Scientist: The target is SKP1-related D, from the melanogaster subgroup: MDAPTIKLESSDGVIFSTEVKAAKLSETIKTMLEVSAVENDENAVVPLPKVNAFILNKILTWAYHHKDDDDQAAEGEELTPQSPHDISPWDANFINVDQPILFEITVAANYLEIKGLEDLCCKTLANMIRGKTPEEIRQTFNIEDDLPIDTAELGEDL

The starting binder, a 65-residue minibinder, is: PPIRRYDPDDPNTLVYEYDPDMAAILAKLLEEILERYLRRNGGYARRLLRRILRRLGIDVAALDA

Where do they meet?

Colleague: Mainly, two binder helices lie across the target's helices and loops from F103 to D146, a largely nonpolar surface with acidic patches. Every structure and outcome here is a model's prediction, not a measurement.

Scientist: Binder Y37, in helix 1, touches target F103 and hydrogen-bonds to the F141 backbone, while neighboring L38 touches target V107. What would you anticipate from Y37M with L38M?

Colleague: A predicted decline, with no reliable pose. Methionine has neither tyrosine's ring nor its hydroxyl, which may matter, but the two changes can't be separated.

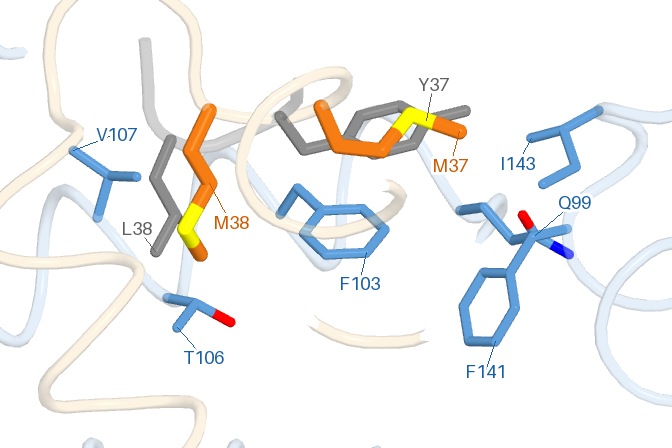
Y37M and L38M near target F103, V107 and F141, with old side chains gray, new ones orange and target residues blue. Each close-up shows one of several predicted models, with close polar atoms joined by dashes; the discussion ignores those that don't recur across predictions.

Scientist: Binder I33, in helix 1, rests against target F103, F141 and I143. Is I33T affinity-enhancing, affinity-reducing or neutral?

Colleague: Strongly affinity-reducing in the prediction, and no dependable pose emerges. Threonine is smaller and brings a hydroxyl, probably a poor match for that oily cluster.

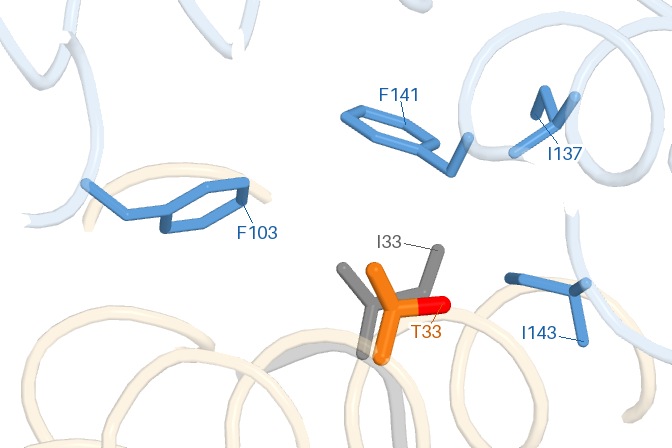
I33T beside target F103, I137, F141 and I143.

Scientist: In binder helix 2, R55 touches target C122, K123 and A126 and hydrogen-bonds to P84 and R130. L56 touches target A126, I129 and R130. Should I expect R55K with L56F to boost binding?

Colleague: No, expect a large decline. The model can't place this variant confidently. Phenylalanine may crowd the site, though lysine could contribute too.

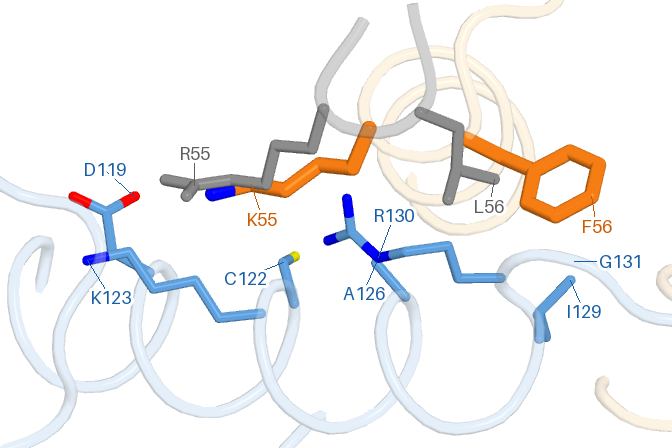
R55K and L56F near target C122, A126, I129 and R130.

Scientist: Binder Y44, early in helix 2, lies against target T106 and N110. How would binding shift with Y44L?

Colleague: It would probably strengthen, and this variant becomes the running best. Leucine touches target V107 and N110, while binder L34 and L38 gain contact with target F103. A smaller side chain may let this region settle more snugly.

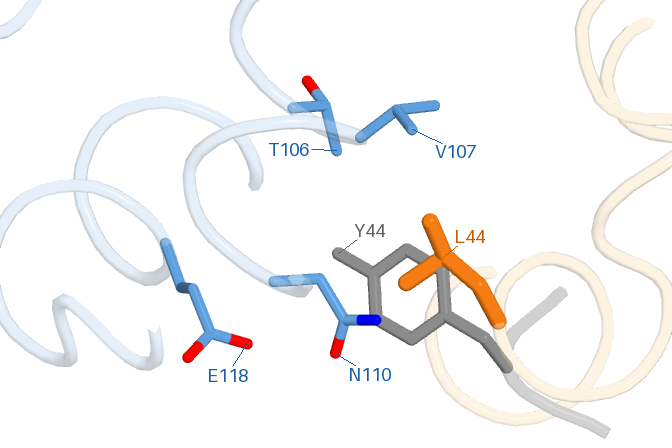
Y44L among target T106, V107 and N110.

Scientist: Binder L29, in helix 1, touches target P134, I137 and R138. In helix 2, L48 touches target C122 and L125, and R55 now pairs with target D119. How would L29M, L48I and R55H fare against the running best?

Colleague: Likely worse. M29 keeps the same partners, I48 trades target L125 for T106 and E118, and H55 replaces the salt bridge with a hydrogen bond. Losing the nonpolar L125 contact is one plausible cost, but nothing isolates it.

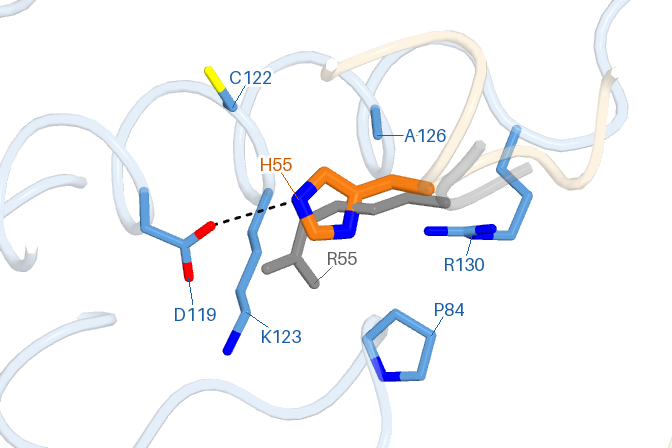
R55H near target D119, C122, K123 and R130.

Scientist: Binder L44 sits against target V107 and N110. Is binding worse or better with L44F?

Colleague: Predicted to be worse. Phenylalanine adds contact with target T106, but binder R47 loses its hydrogen bond to target N110. Since tyrosine also trails leucine, an aromatic ring seems to fit less well here.

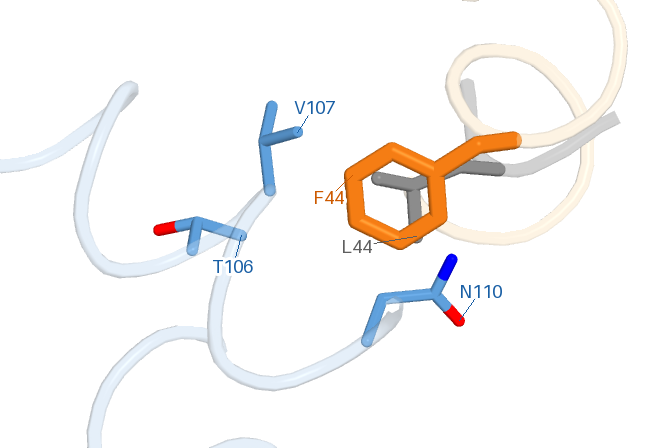
L44F beside target T106, V107 and N110.

Scientist: Binder E31, in helix 1, has no consistent partner. I33 touches target F141 and I143, and L48 target C122 and L125. What would you anticipate from E31R, I33T and L48I?

Colleague: A steep predicted decline, without a trustworthy pose. I33T did that alone earlier, so it may be enough to explain this.

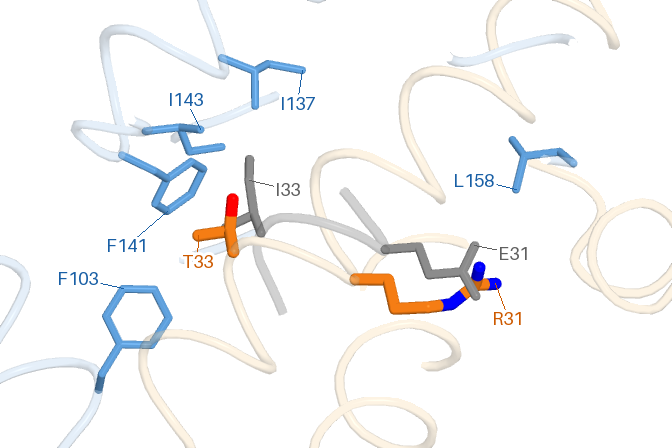
I33T and E31R, with target F103, I137, F141 and I143.

Scientist: Binder E32 in helix 1 and G42 in helix 2 make no lasting contact. R55 pairs with target D119 but lies near positively charged K123. How would you classify E32R, G42P and R55A together?

Colleague: Affinity-enhancing, by prediction, and all three carry forward. R32 hydrogen-bonds to the target's E144 backbone, P42 stays clear, and A55 keeps only its backbone bond to target R130. Arginine may suit the acidic loop, proline may steady the helix start, and alanine removes a possible repulsion. The credit can't be divided.

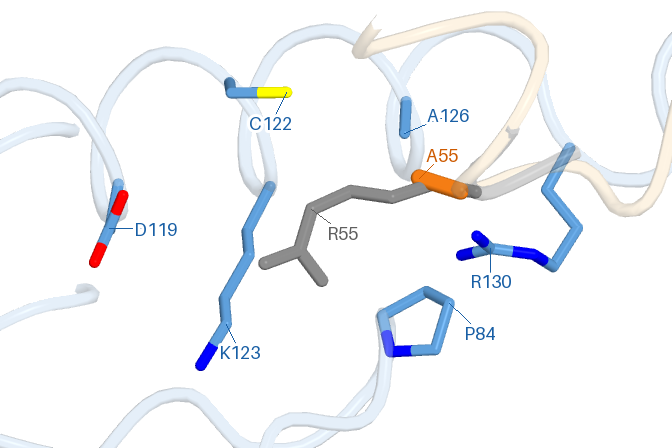
R55A near target D119, K123 and R130.

Scientist: Binder Y37 now touches target Q99, P100, F103 and F141, and L48 touches target C122 and L125. Should I expect a boost from Y37W with L48Y?

Colleague: No, expect a sharp decline, with no convincing pose. Both changes add bulk where the surfaces already meet, so either could cause crowding.

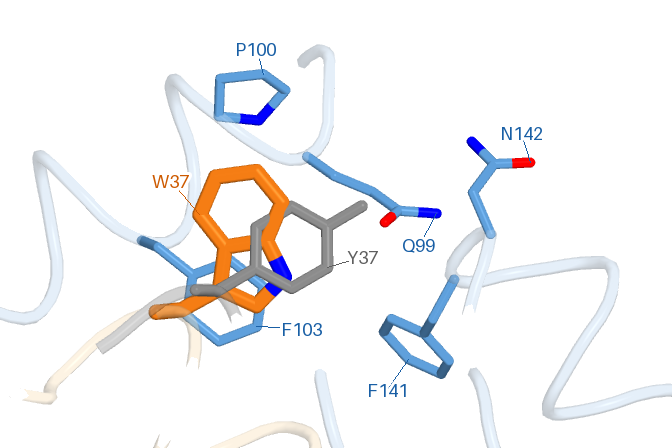
Y37W near target Q99, P100, F103 and F141.

Scientist: Binder R32 bonds to target E144, I33 touches target F141 and I143, and R39, in the loop between the helices, has no regular partner. How would binding shift with R32N, I33N and R39H?

Colleague: It would likely weaken greatly, and the pose becomes uncertain. As with threonine, a polar side chain at 33 is the main suspect, though it isn't isolated here.

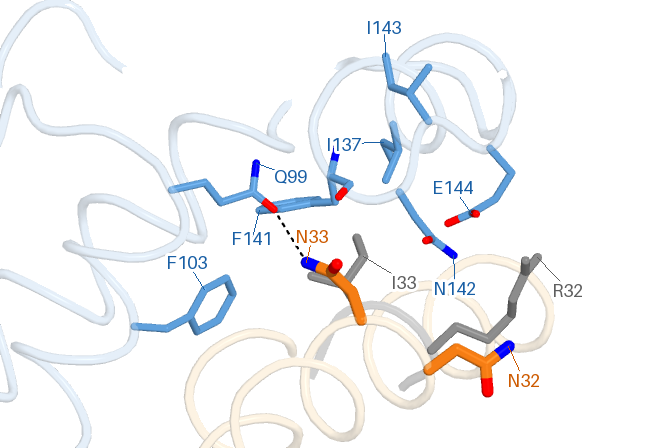
I33N and R32N near target F141, I143 and E144.

Scientist: Binder L26, in helix 1, only grazes target I137. R51, in helix 2, forms a salt bridge with target D119 and touches C122. How would L26I with R51L compare?

Colleague: Likely on par with the running best, which stays. I26 makes fuller contact with I137, L51 hardly reaches C122, and binder R47 pairs with target E118. Gains and losses may cancel.

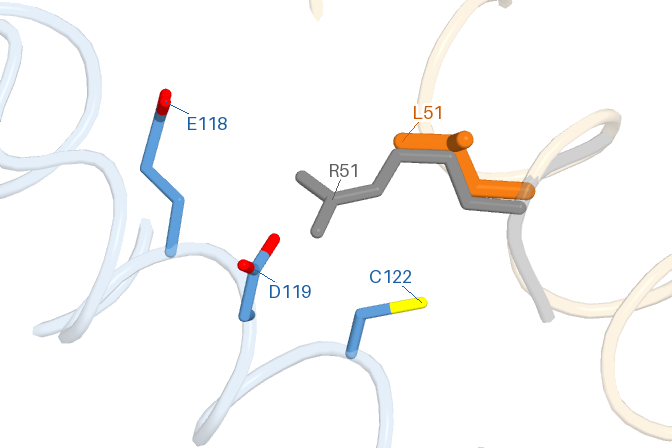
R51L near target E118, D119 and C122.

Scientist: Binder L38 touches target F103, and L56 touches target A126, I129 and R130. Is binding worse or better with L38F and L56A?

Colleague: Worse, the model predicts. F38 also reaches target T106 and V107, but A56 loses R130, and binder L34 and Y37 lose target F103 and F141, respectively. The ring may displace its neighbors, or alanine may leave a gap.

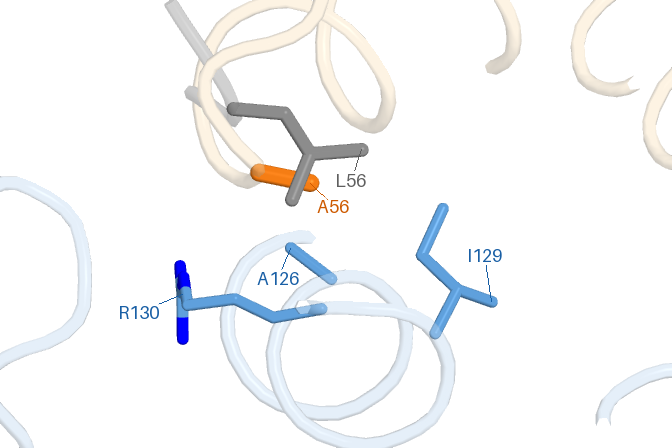
L56A beside target A126, I129 and R130.

Scientist: In binder helix 1, R32 bonds to target E144 and R36 touches target I143. L48 lies on target C122 and L125. What would you anticipate from R32V, R36K and L48I?

Colleague: A predicted decline. V32 gives up its hydrogen bond and touches I143, while K36 bonds to the target backbone at F141 and N142. I48 again swaps L125 for T106, hinting that leucine's shape fits better, although the other changes could be responsible.

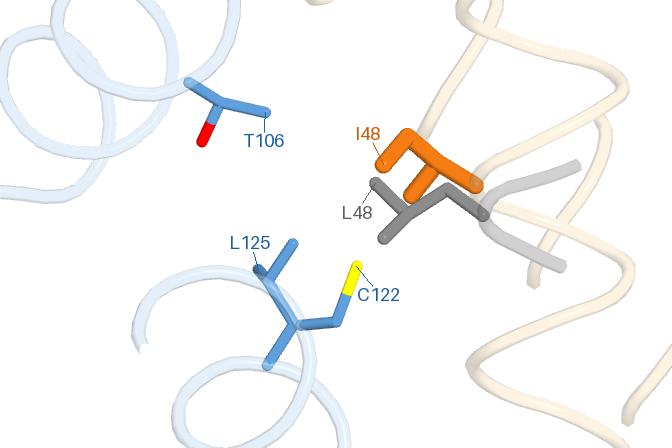
L48I among target T106, C122 and L125.

Scientist: Binder Y18, in the loop before helix 1, just brushes target R130 and G131. How would you classify Y18M?

Colleague: Neutral in the prediction, so it isn't kept. Methionine makes no sustained contact, suggesting the ring adds little.

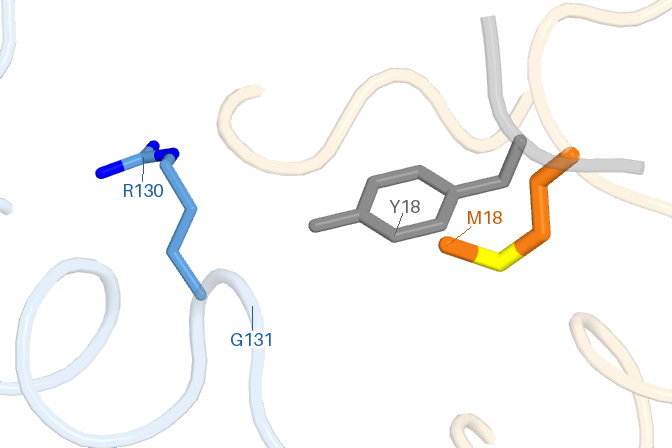
Y18M near target R130 and G131.

Scientist: Binder R51 still pairs with target D119 and touches C122. Should I expect R51H to boost binding?

Colleague: No, expect a decline. Histidine, shorter and mostly uncharged, loses the salt bridge and scarcely meets C122. That probably costs something, though the R51L variant held level without the bridge, perhaps helped by L26I or its new R47 pairing.

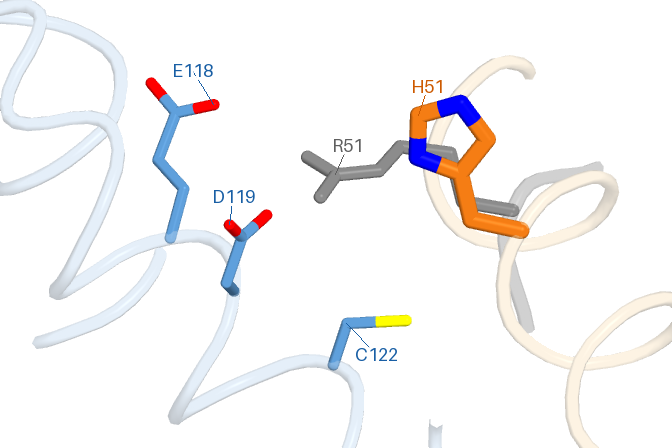
R51H near target E118, D119 and C122.

Scientist: Back at binder Y18, with its light touch on target R130 and G131, how would binding shift with Y18S?

Colleague: It would probably not shift, and tyrosine stays. Serine has no stable partner, while binder Y16 gains a hydrogen bond to the target's K132 backbone. Position 18 appears tolerant.

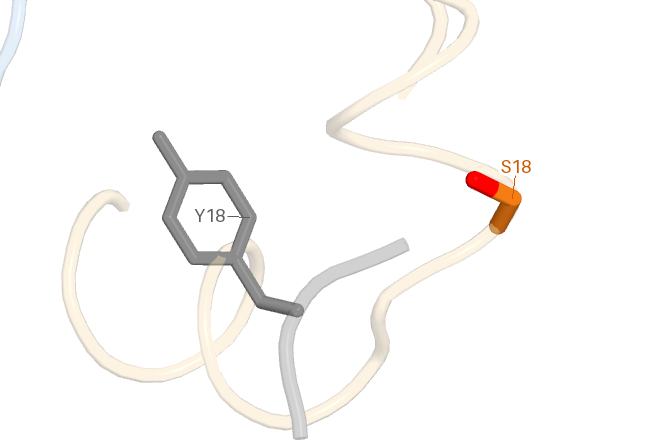
Y18S, with the old binder laid onto the new pose and no target residue close enough to draw.

Scientist: Binder L26 grazes target I137, and I52, in helix 2, touches target L125 and A126. How would L26I with I52T fare against the running best?

Colleague: Likely better, and both are kept. I26 rests against I137, and T52 retains both partners. Binder L30 gains target L125, and R36 takes over from Y37 in bonding to the target's F141 backbone. Closer packing along helix 1 may help, but neither change appears alone, and the contacts don't explain why threonine would be favorable.

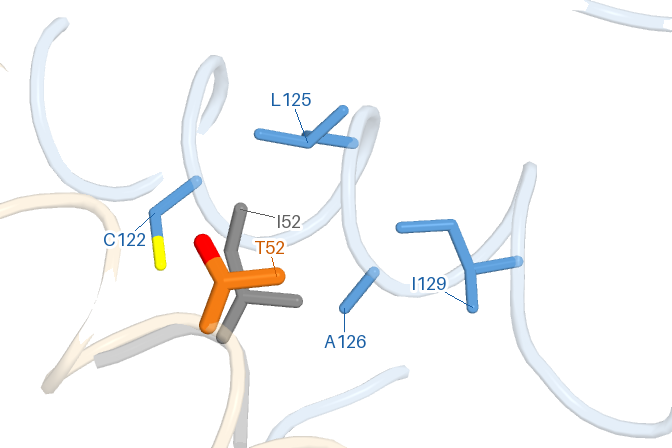
I52T beside target C122, L125, A126 and I129.

Scientist: Which design comes out best overall?

Colleague: That last variant, carrying L26I, E32R, G42P, Y44L, I52T and R55A. It is predicted to bind far better than the start, with a confidently modelled interface.

Its sequence is: PPIRRYDPDDPNTLVYEYDPDMAAIIAKLLERILERYLRRNPGLARRLLRRTLRALGIDVAALDA

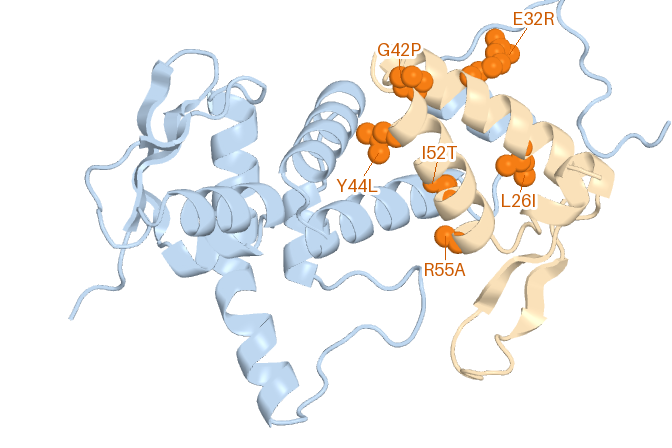
The final complex, with the target pale blue, the binder pale orange and side chains that differ from the start as orange spheres.

Scientist: So what does this target want from a binder?

Colleague: The predictions favor a nonpolar core, most clearly isoleucine at binder 33 against target F103, F141 and I143, and leucine at 44 against T106, V107 and N110. With less direct evidence, they favor Y37 and L38 on target F103, I26 and L29 on target I137, L48 on target C122 and L125, and L56 on target A126 and I129.

Around that core, they favor arginine at binder 51 facing target D119, and probably at 32 facing the acidic E144 loop. Binder 55 can be as small as alanine, 52 accepts threonine, and 18 is flexible in what it takes.

They argue against polar side chains at 33, aromatic rings at 44 and histidine at 51. Variants with extra bulk at 37, 38, 48 or 56, or isoleucine at 48, also fare worse in the model, but always alongside other changes, so those warnings are less certain.